The target is a glutaredoxin family protein from Euzebya, and the sequence shown may be one domain of it.

Target sequence: MSHVRVYTRTGCHLCEDAIAIVGRLAGPPHTVELVDIDADPAITDEYTIRVPVVEVDGEEVAQYQVNEAVLAGALGA

Starting nanobody, with residues counted straight along the chain: QVQLVETGGGSVQAGDSLTLSCAASERDFNILLMGWYRQVPGKEREPVAALFIDDGRTNYADSVEGRFTISRDNAKNTMYLRMSSLKPEDTAVYYCAAGVRISPATSELYWGQGTQVTVSS

Backbone model:
């Protein structure tokens, strides 16, 4: 069981693609948190040119496009 | 705790239509996106359709585009998947999912238990 975090913003096509892949691979019992970078001023500037970013248990595993084999390997299942 | 309940699954013939519903258990949850996934036993779960509440944008898998329509009743916090021109390859367990705000900047994905759709040729 892993915790996945996706840094995202509204209107981001790549972010939608990443969320779809994450939803496919990280279903229960894994957990998925979506972080809206525009709702947290502390991170907006850092992530504006980086989204989407996918982390598994705090470790970045993808940026922009999600490699499914890498994500699956990080989830350990 | 948010619970999602799917209804509307069943057995139909190829060419028929079905509408699936997904309801949040209660309350004014702040839902930011909703979607449907499906899974055939022995295969990976696949995304079917998504609705992003903030801008109303929808996204469909290529295999269902033009045949399926995702929609939401704003008053009821209920999402629908209208499936028309059903094919045997649409046979699967359909899961709804919702991103529910848990803090000012974050949402979590919640999943329903699934509803079976069976399409006979």
């Amino acid at each position: 069981m892993s915790h996945v975090r996706v840094y995202t913003r509204t209107g981001c096509h790549l972010c939608e693609d990443a969320i779809a892949i994450v939803g496919r691979l990280a279903g229960p019992p894994h957990t998925v948190e979506l972080v809206d970078i525009d709702a947290d001023p502390a991170i907006t500037d850092e992530y504006t040119i980086r989204v989407p970013v996918v982390e598994v248990d705090g470790e970045e595993v993808a940026q922009y496009q999600v490699n499914e084999a890498v994500l699956a390997g990080a989830l350990g299942a | 705790q948010v619970q999602l309940v799917e209804t509307g699954g069943g057995s139909v013939q190829a060419g028929d239509s079905l509408t699936l519903s997904c309801a949040a258990s209660e309350r004014d949850f702040n839902i930011l996106l909703m979607g449907w996934y499906r899974q055939v036993p022995g295969k990976e779960r696949e995304p079917v359709a998504a609705l992003f509440i903030d801008d109303g944008r929808t996204n469909y898998a290529d295999s269902v585009e033009g045949r399926f329509t995702i929609s939401r009743d704003n008053a009821k916090n209920t999402m629908y998947l209208r499936m028309s021109s059903l094919k045997p390859e649409d046979t699967a367990v359909y899961y709804c999912a919702a991103g529910v705000r848990i803090s000012p900047a974050t949402s979590e994905l919640y999943w329903g238990q699934g509803t079976q759709v069976t399409v006979s040729s």

Every structure and every change in binding described here was computed, not measured.

### Trial 1: Leu109Ile

Per the run, Leu109Ile, a swap in the binder's CDR3, was predicted to compromise binding. Leu109 lay against the target's Val32 and Leu34, and its backbone hydrogen-bonded with the backbone of Val32. Ile109 kept all of that in the model, so the contacts do not explain the loss. The two side chains are equally greasy and differ only in where they branch. The starting design remained the current lead, with Leu109 in place.

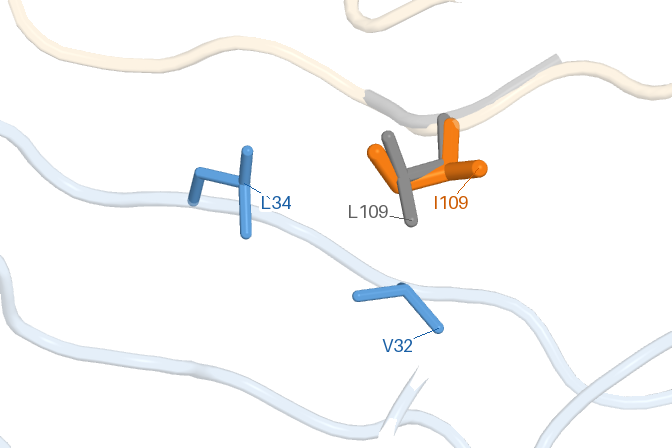
Leu109Ile beside the target's Val32 and Leu34, with the old side chain in gray, the new one in orange and the target's residues in blue. Each close-up shows one of several predicted models, with close polar atoms joined by dashes; some don't hold up in repeat predictions, and the text doesn't count them.

### Trial 2: Leu109Glu

With Leu109Glu, at the same CDR3 position, binding of this nanobody to the target was predicted to drop sharply. The leucine had rested on Val32 and Leu34 of the target, both apolar. With glutamate there, the model could not settle on a trustworthy arrangement of the two proteins, so no new contacts can be described. The likely reason is that a negative charge is costly to bury against greasy side chains. Leu109 stayed.

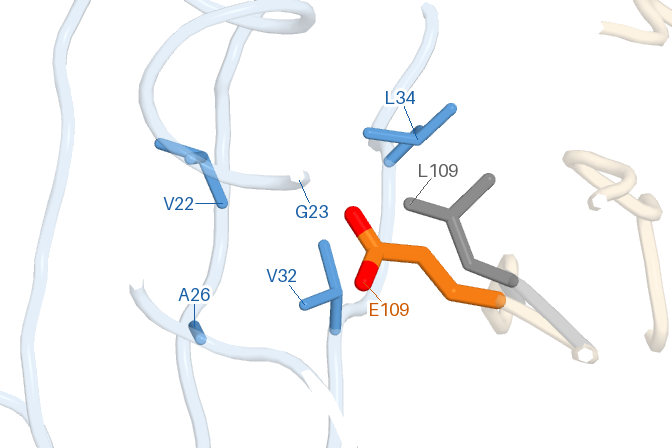
Leu109Glu laid onto the earlier design's pose, near the target's Val22, Gly23, Ala26, Val32 and Leu34.

### Trial 3: Arg57Lys

The binder bearing Arg57Lys, a swap in CDR2, was predicted to underperform the current lead by a wide margin. Arg57 had formed a salt bridge with the target's Glu16 and lain against Gly11. The lysine variant gave no reliable pose, so what replaced those contacts is unknown. Lysine is also positively charged, which suggests that charge alone does not do this job. Arginine's broader head group, able to form more hydrogen bonds, may be what matters. Arg57 was kept.

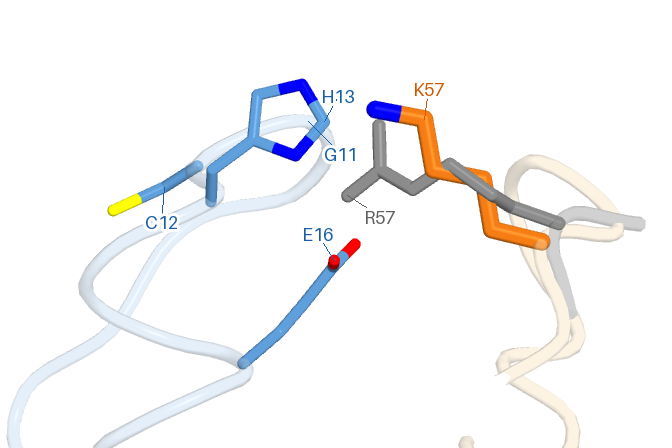
Arg57Lys near the target's Gly11, Cys12, His13 and Glu16.

### Trial 4: Leu33Tyr + Thr106Ile

Judged against the current lead, the Leu33Tyr + Thr106Ile variant's hold on the target was predicted to be firmer. Leu33, in CDR1, had made only marginal contact with the target's Leu34, whereas Tyr33 settled against Ile19. In CDR3, Thr106 had lain against Glu33, and Ile106 did the same. The new tyrosine contact is the clearer difference, and a large aromatic ring does offer more surface to an apolar neighbor. Still, the swaps came together, so neither can be given the credit. Both were carried forward, making Tyr33 and Ile106 part of the current lead.

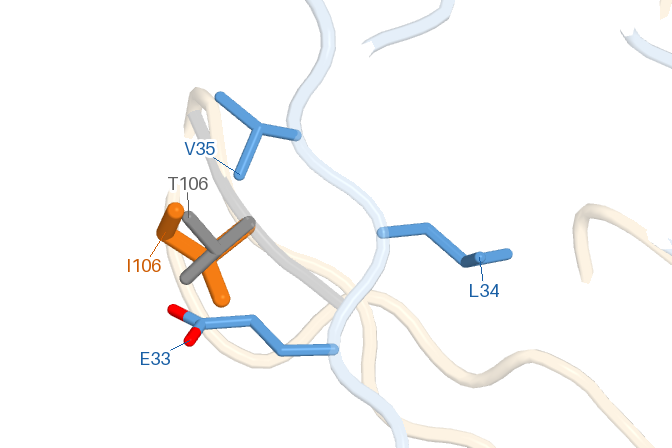
Thr106Ile near the target's Glu33, Leu34 and Val35.

### Trial 5: Met34Asn + Gly99Ala

For the variant with Met34Asn in CDR1 and Gly99Ala in CDR3, the prediction was a gain in affinity. Neither original residue had a lasting contact with the target. Asn34 made none either, while Ala99 just reached Leu34. Elsewhere, the binder's Arg57 picked up a salt bridge with the target's Asp17, and its Ala105 moved off Ala39. These shifts are too modest to explain the gain with confidence, and the pair was not separated. Asn34 and Ala99 both joined the current lead.

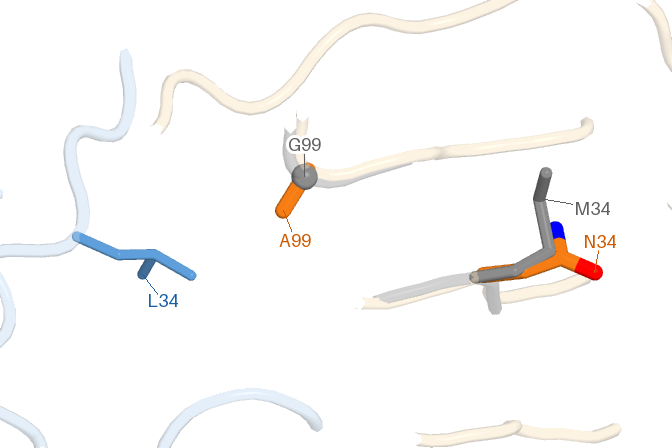
Met34Asn and Gly99Ala, with the target's Leu34.

### Trial 6: Ile106Leu + Leu109Phe

The Ile106Leu + Leu109Phe change, both swaps in CDR3, was predicted to be roughly neutral for binding. Ile106 had touched the target's Glu33 and Val35; Leu106 kept only Glu33. Phe109 held the backbone hydrogen bond with Val32 and spread over Ile19, Gly23, Val32 and Leu34, a wider footprint than leucine's. That extra apolar contact brought no predicted net gain. It may have been offset by the loss at 106, but the pair cannot settle this. Neither swap was carried forward.

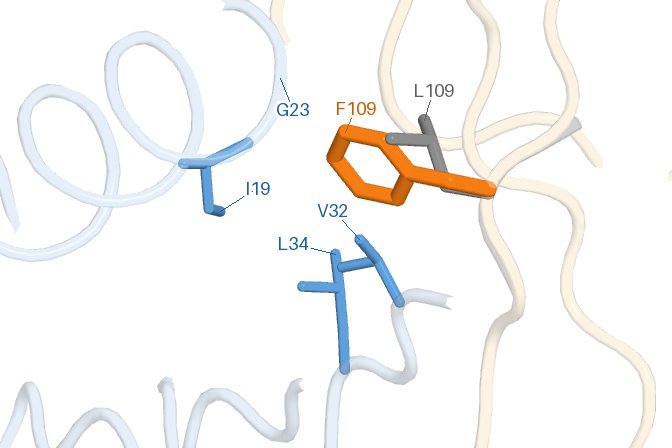
Leu109Phe among the target's Ile19, Gly23, Val32 and Leu34.

### Trial 7: Phe52Leu + Ile106Leu

Per the run, Phe52Leu in CDR2 together with Ile106Leu in CDR3 was predicted to compromise binding. Phe52 had covered the target's Glu16 and Ile19, while Leu52 reached only Glu16. Leu106 kept Val35 but let go of Glu33. Farther off, Tyr37 lost its hydrogen bond to the backbone of Ala20, and Asp54 lost its contacts with Thr10, including a hydrogen bond. The smaller, non-aromatic side chain at 52 is a plausible contributor, though the paired swap leaves that unproven. Phe52 and Ile106 stayed.

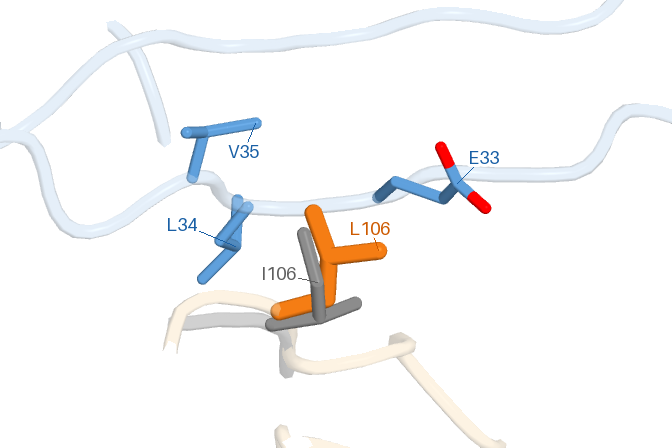
Ile106Leu near the target's Glu33, Leu34 and Val35.

### Trial 8: Asp54Thr + Arg101Lys

With Asp54Thr in CDR2 and Arg101Lys in CDR3, binding of this nanobody to the target was predicted to stay about level. Asp54 had hydrogen-bonded to the target's Thr10 and lain against it; Thr54 only grazed that residue. Arg101 had come no more than close to Asp36, and Lys101 lost even that. The expected cost of these lost contacts did not appear, which hints that they counted for little in this version of the interface. The current lead was unchanged.

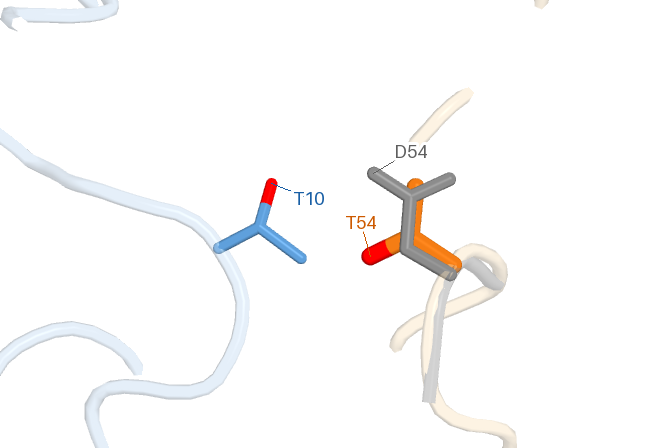
Asp54Thr beside the target's Thr10.

### Trial 9: Arg101Gly + Ile106Leu

The binder bearing Arg101Gly + Ile106Leu, both in CDR3, was predicted to underperform the current lead. Gly101 gave up Arg101's slight contact with the target's Asp36. Leu106 still lay against Glu33 and Val35, as isoleucine had. Ala105 gained contact with Ala39, but Tyr37 lost its hydrogen bond to the backbone of Ala20, and the binder's Glu108 came near the target's Glu33, where like charges repel. Glycine has no side chain to offer Asp36, which may be part of the loss, but the paired swap blurs the cause. Arg101 and Ile106 remained.

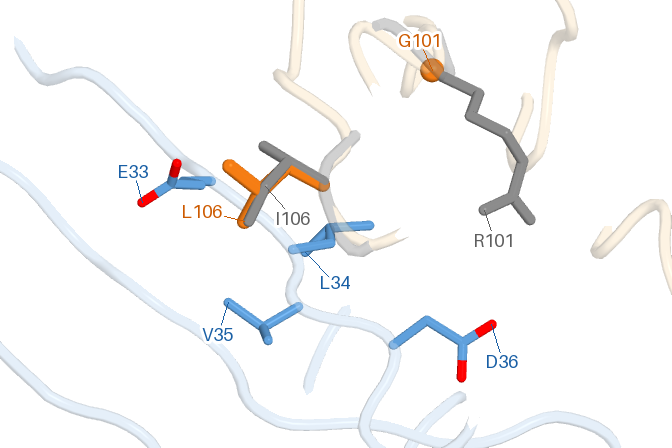
Arg101Gly and Ile106Leu near the target's Glu33, Leu34, Val35 and Asp36.

### Trial 10: Ile53Val

Judged against the current lead, the Ile53Val variant's hold on the target was predicted to be neither clearly firmer nor looser. Position 53 is in CDR2, and neither isoleucine nor valine had a steady contact with the target. The salt bridge between the binder's Arg57 and the target's Asp17 disappeared, apparently without cost. A small trim to a greasy side chain that does not touch the target would be expected to matter little. Ile53 stayed.

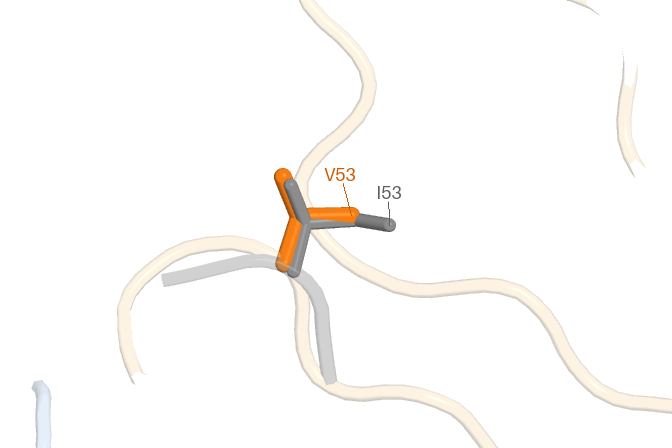
Ile53Val, with no target residue close enough to be drawn.

### Trial 11: Phe52Asp

For the variant with Phe52Asp, in CDR2, the prediction was a large loss of affinity. Phe52 had lain across the target's Glu16 and Ile19. With aspartate there, no dependable pose emerged. Aspartate is small and charged, so it cannot replace the ring's apolar surface over Ile19, and its negative charge would also sit poorly near Glu16. Phe52 was retained.

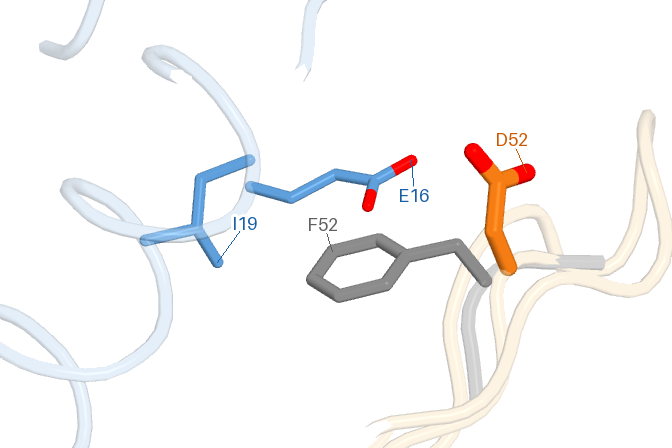
Phe52Asp near the target's Glu16 and Ile19.

### Trial 12: Phe52Arg

The Phe52Arg change, at the same CDR2 position, was predicted to hurt binding badly. Arginine's positive charge might have been expected to suit the target's Glu16, yet Arg52 only skimmed Glu16 and Thr10 and lost Ile19 altogether. Arg57's salt bridge with Asp17 went too. Since opposite charges both failed here, the likelier need is for apolar bulk rather than a particular charge. Phe52 held its place.

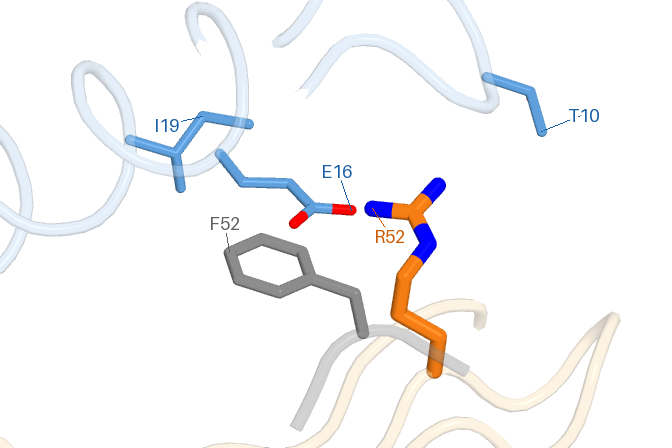
Phe52Arg near the target's Thr10, Glu16 and Ile19.

### Trial 13: Leu32Tyr

Per the run, Leu32Tyr, a swap in CDR1, was predicted to boost binding by a large margin. Leu32 had no steady contact with the target, whereas Tyr32 lay against Thr8 and Leu34. Around it, Pro47 reached Ala20 and Asp55 reached Thr10. There were costs as well: Tyr37 lost its hydrogen bond to the backbone of Ala20, and Asp54 left Thr10 and came close to Asp36, a like charge. The tyrosine's new contact surface probably outweighed these. Tyr32 was carried forward into the current lead.

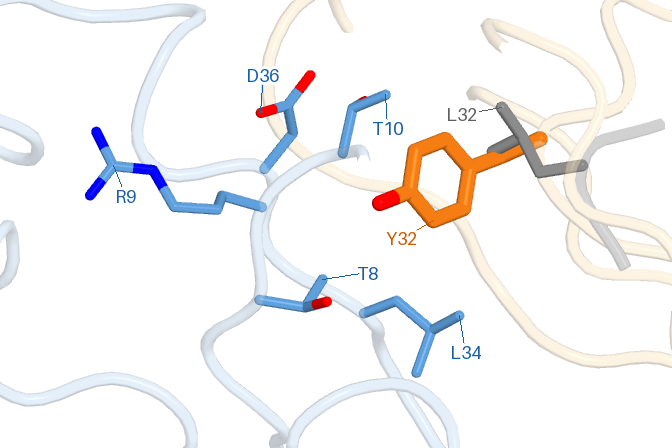
Leu32Tyr near the target's Thr8, Arg9, Thr10, Leu34 and Asp36.

### Trial 14: Ile106Arg

With Ile106Arg, in CDR3, binding of this nanobody to the target was predicted to hold about level. Ile106 had rested on the target's Glu33. Arg106 did so too and added a salt bridge with it. Ala105 also gained contact with Ala39, and Glu108 no longer crowded Glu33. All of this looks favorable, so the contacts do not explain why no gain was predicted. Ile106 stayed in the current lead.

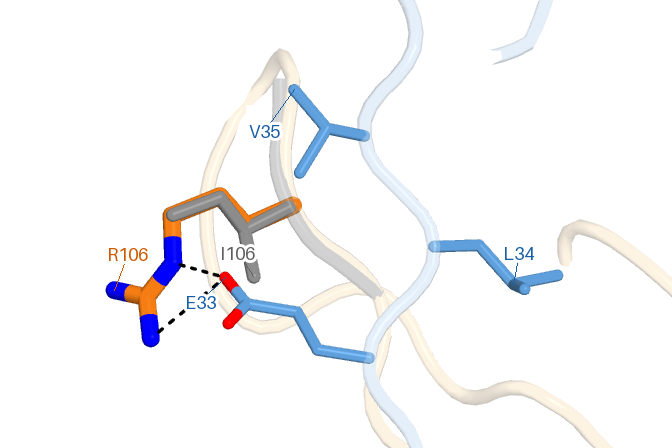
Ile106Arg near the target's Glu33, Leu34 and Val35.

### Trial 15: Arg57Lys

The binder bearing Arg57Lys, now tested in the improved CDR2 setting, was predicted to underperform the current lead. Arg57 had hydrogen-bonded to the target's His13, lain against His13 and Glu16, and formed a salt bridge with Glu16. Lys57 kept Glu16 but lost His13, and nearby Asp55 lost its hydrogen bond to the backbone of Gly11. As before, matching the charge was not enough, probably because lysine's smaller head group can satisfy fewer partners. Arg57 was kept.

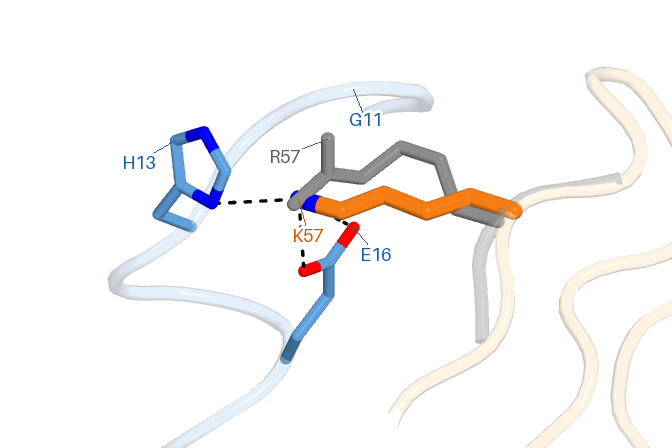
Arg57Lys near the target's Gly11, His13 and Glu16.

### Trial 16: Tyr32Asn + Phe52Ile

Judged against the current lead, the hold of the variant with Tyr32Asn in CDR1 and Phe52Ile in CDR2 was predicted to be looser. Asn32 lost the tyrosine's contacts with the target's Thr8 and Leu34, and Ile52 kept Glu16 but not Ile19. The salt bridge between the binder's Arg101 and Asp36 also vanished, although Asp54 no longer crowded Asp36. Both swaps removed an aromatic ring, a likely reason for the loss, but their shares cannot be separated. Neither was carried forward.

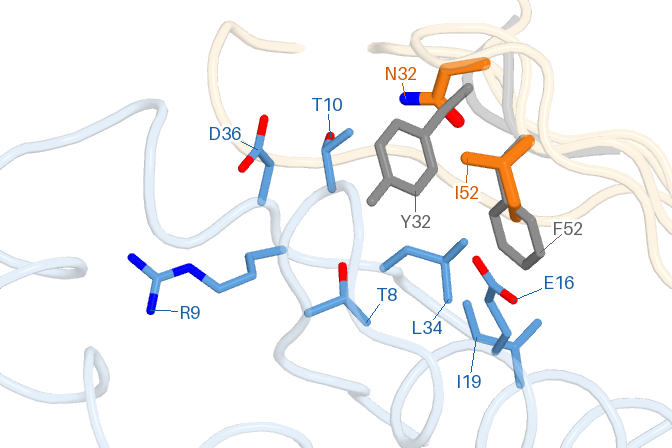
Tyr32Asn and Phe52Ile near the target's Thr8, Arg9, Thr10, Glu16, Ile19, Leu34 and Asp36.

### The final design

The overall best was the lead from trial 13, carrying Leu32Tyr, Leu33Tyr, Met34Asn, Gly99Ala and Thr106Ile. It was predicted to bind far better than the starting design, with a confidently modelled interface.

Final sequence: QVQLVETGGGSVQAGDSLTLSCAASERDFNIYYNGWYRQVPGKEREPVAALFIDDGRTNYADSVEGRFTISRDNAKNTMYLRMSSLKPEDTAVYYCAAAVRISPAISELYWGQGTQVTVSS

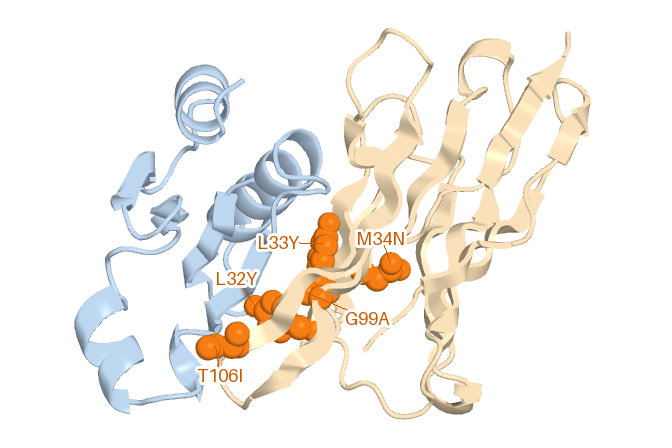
The whole final complex, with the target in pale blue, the binder in pale orange and the side chains that differ from the start as orange spheres.

### What this target wants from a binder

The predictions favor aromatic side chains in CDR1 and at the start of CDR2. Tyr32, over the target's Thr8 and Leu34, has the clearest support because it was tested alone. Tyr33, against Ile19, is promising but arrived with Ile106. Phe52 should stay: both charged replacements were predicted to fail badly, and the smaller greasy ones appeared only in losing pairs.

Position 57 calls for arginine, facing Glu16 and His13; lysine was predicted to be worse in both settings. At 109, the predictions favor leucine against Val32 and Leu34, and warn strongly against an acid. Phenylalanine may be tolerated, though it was tried only alongside another swap. Position 106, beside Glu33, looks more forgiving, since arginine matched isoleucine.

In the final model, the backbones of Ala105, Ser107 and Leu109 also hydrogen-bond with the target's strand at Asp36, Leu34 and Val32, so swaps there are best kept from disturbing the loop. The framework contacts of Tyr37, Glu44, Pro47 and Trp111 were never tested and are safest left alone. Asp54 and Glu108 sit near like charges on the target, which makes them reasonable places to look next, though relieving the clash at Glu108 brought no predicted gain in trial 14.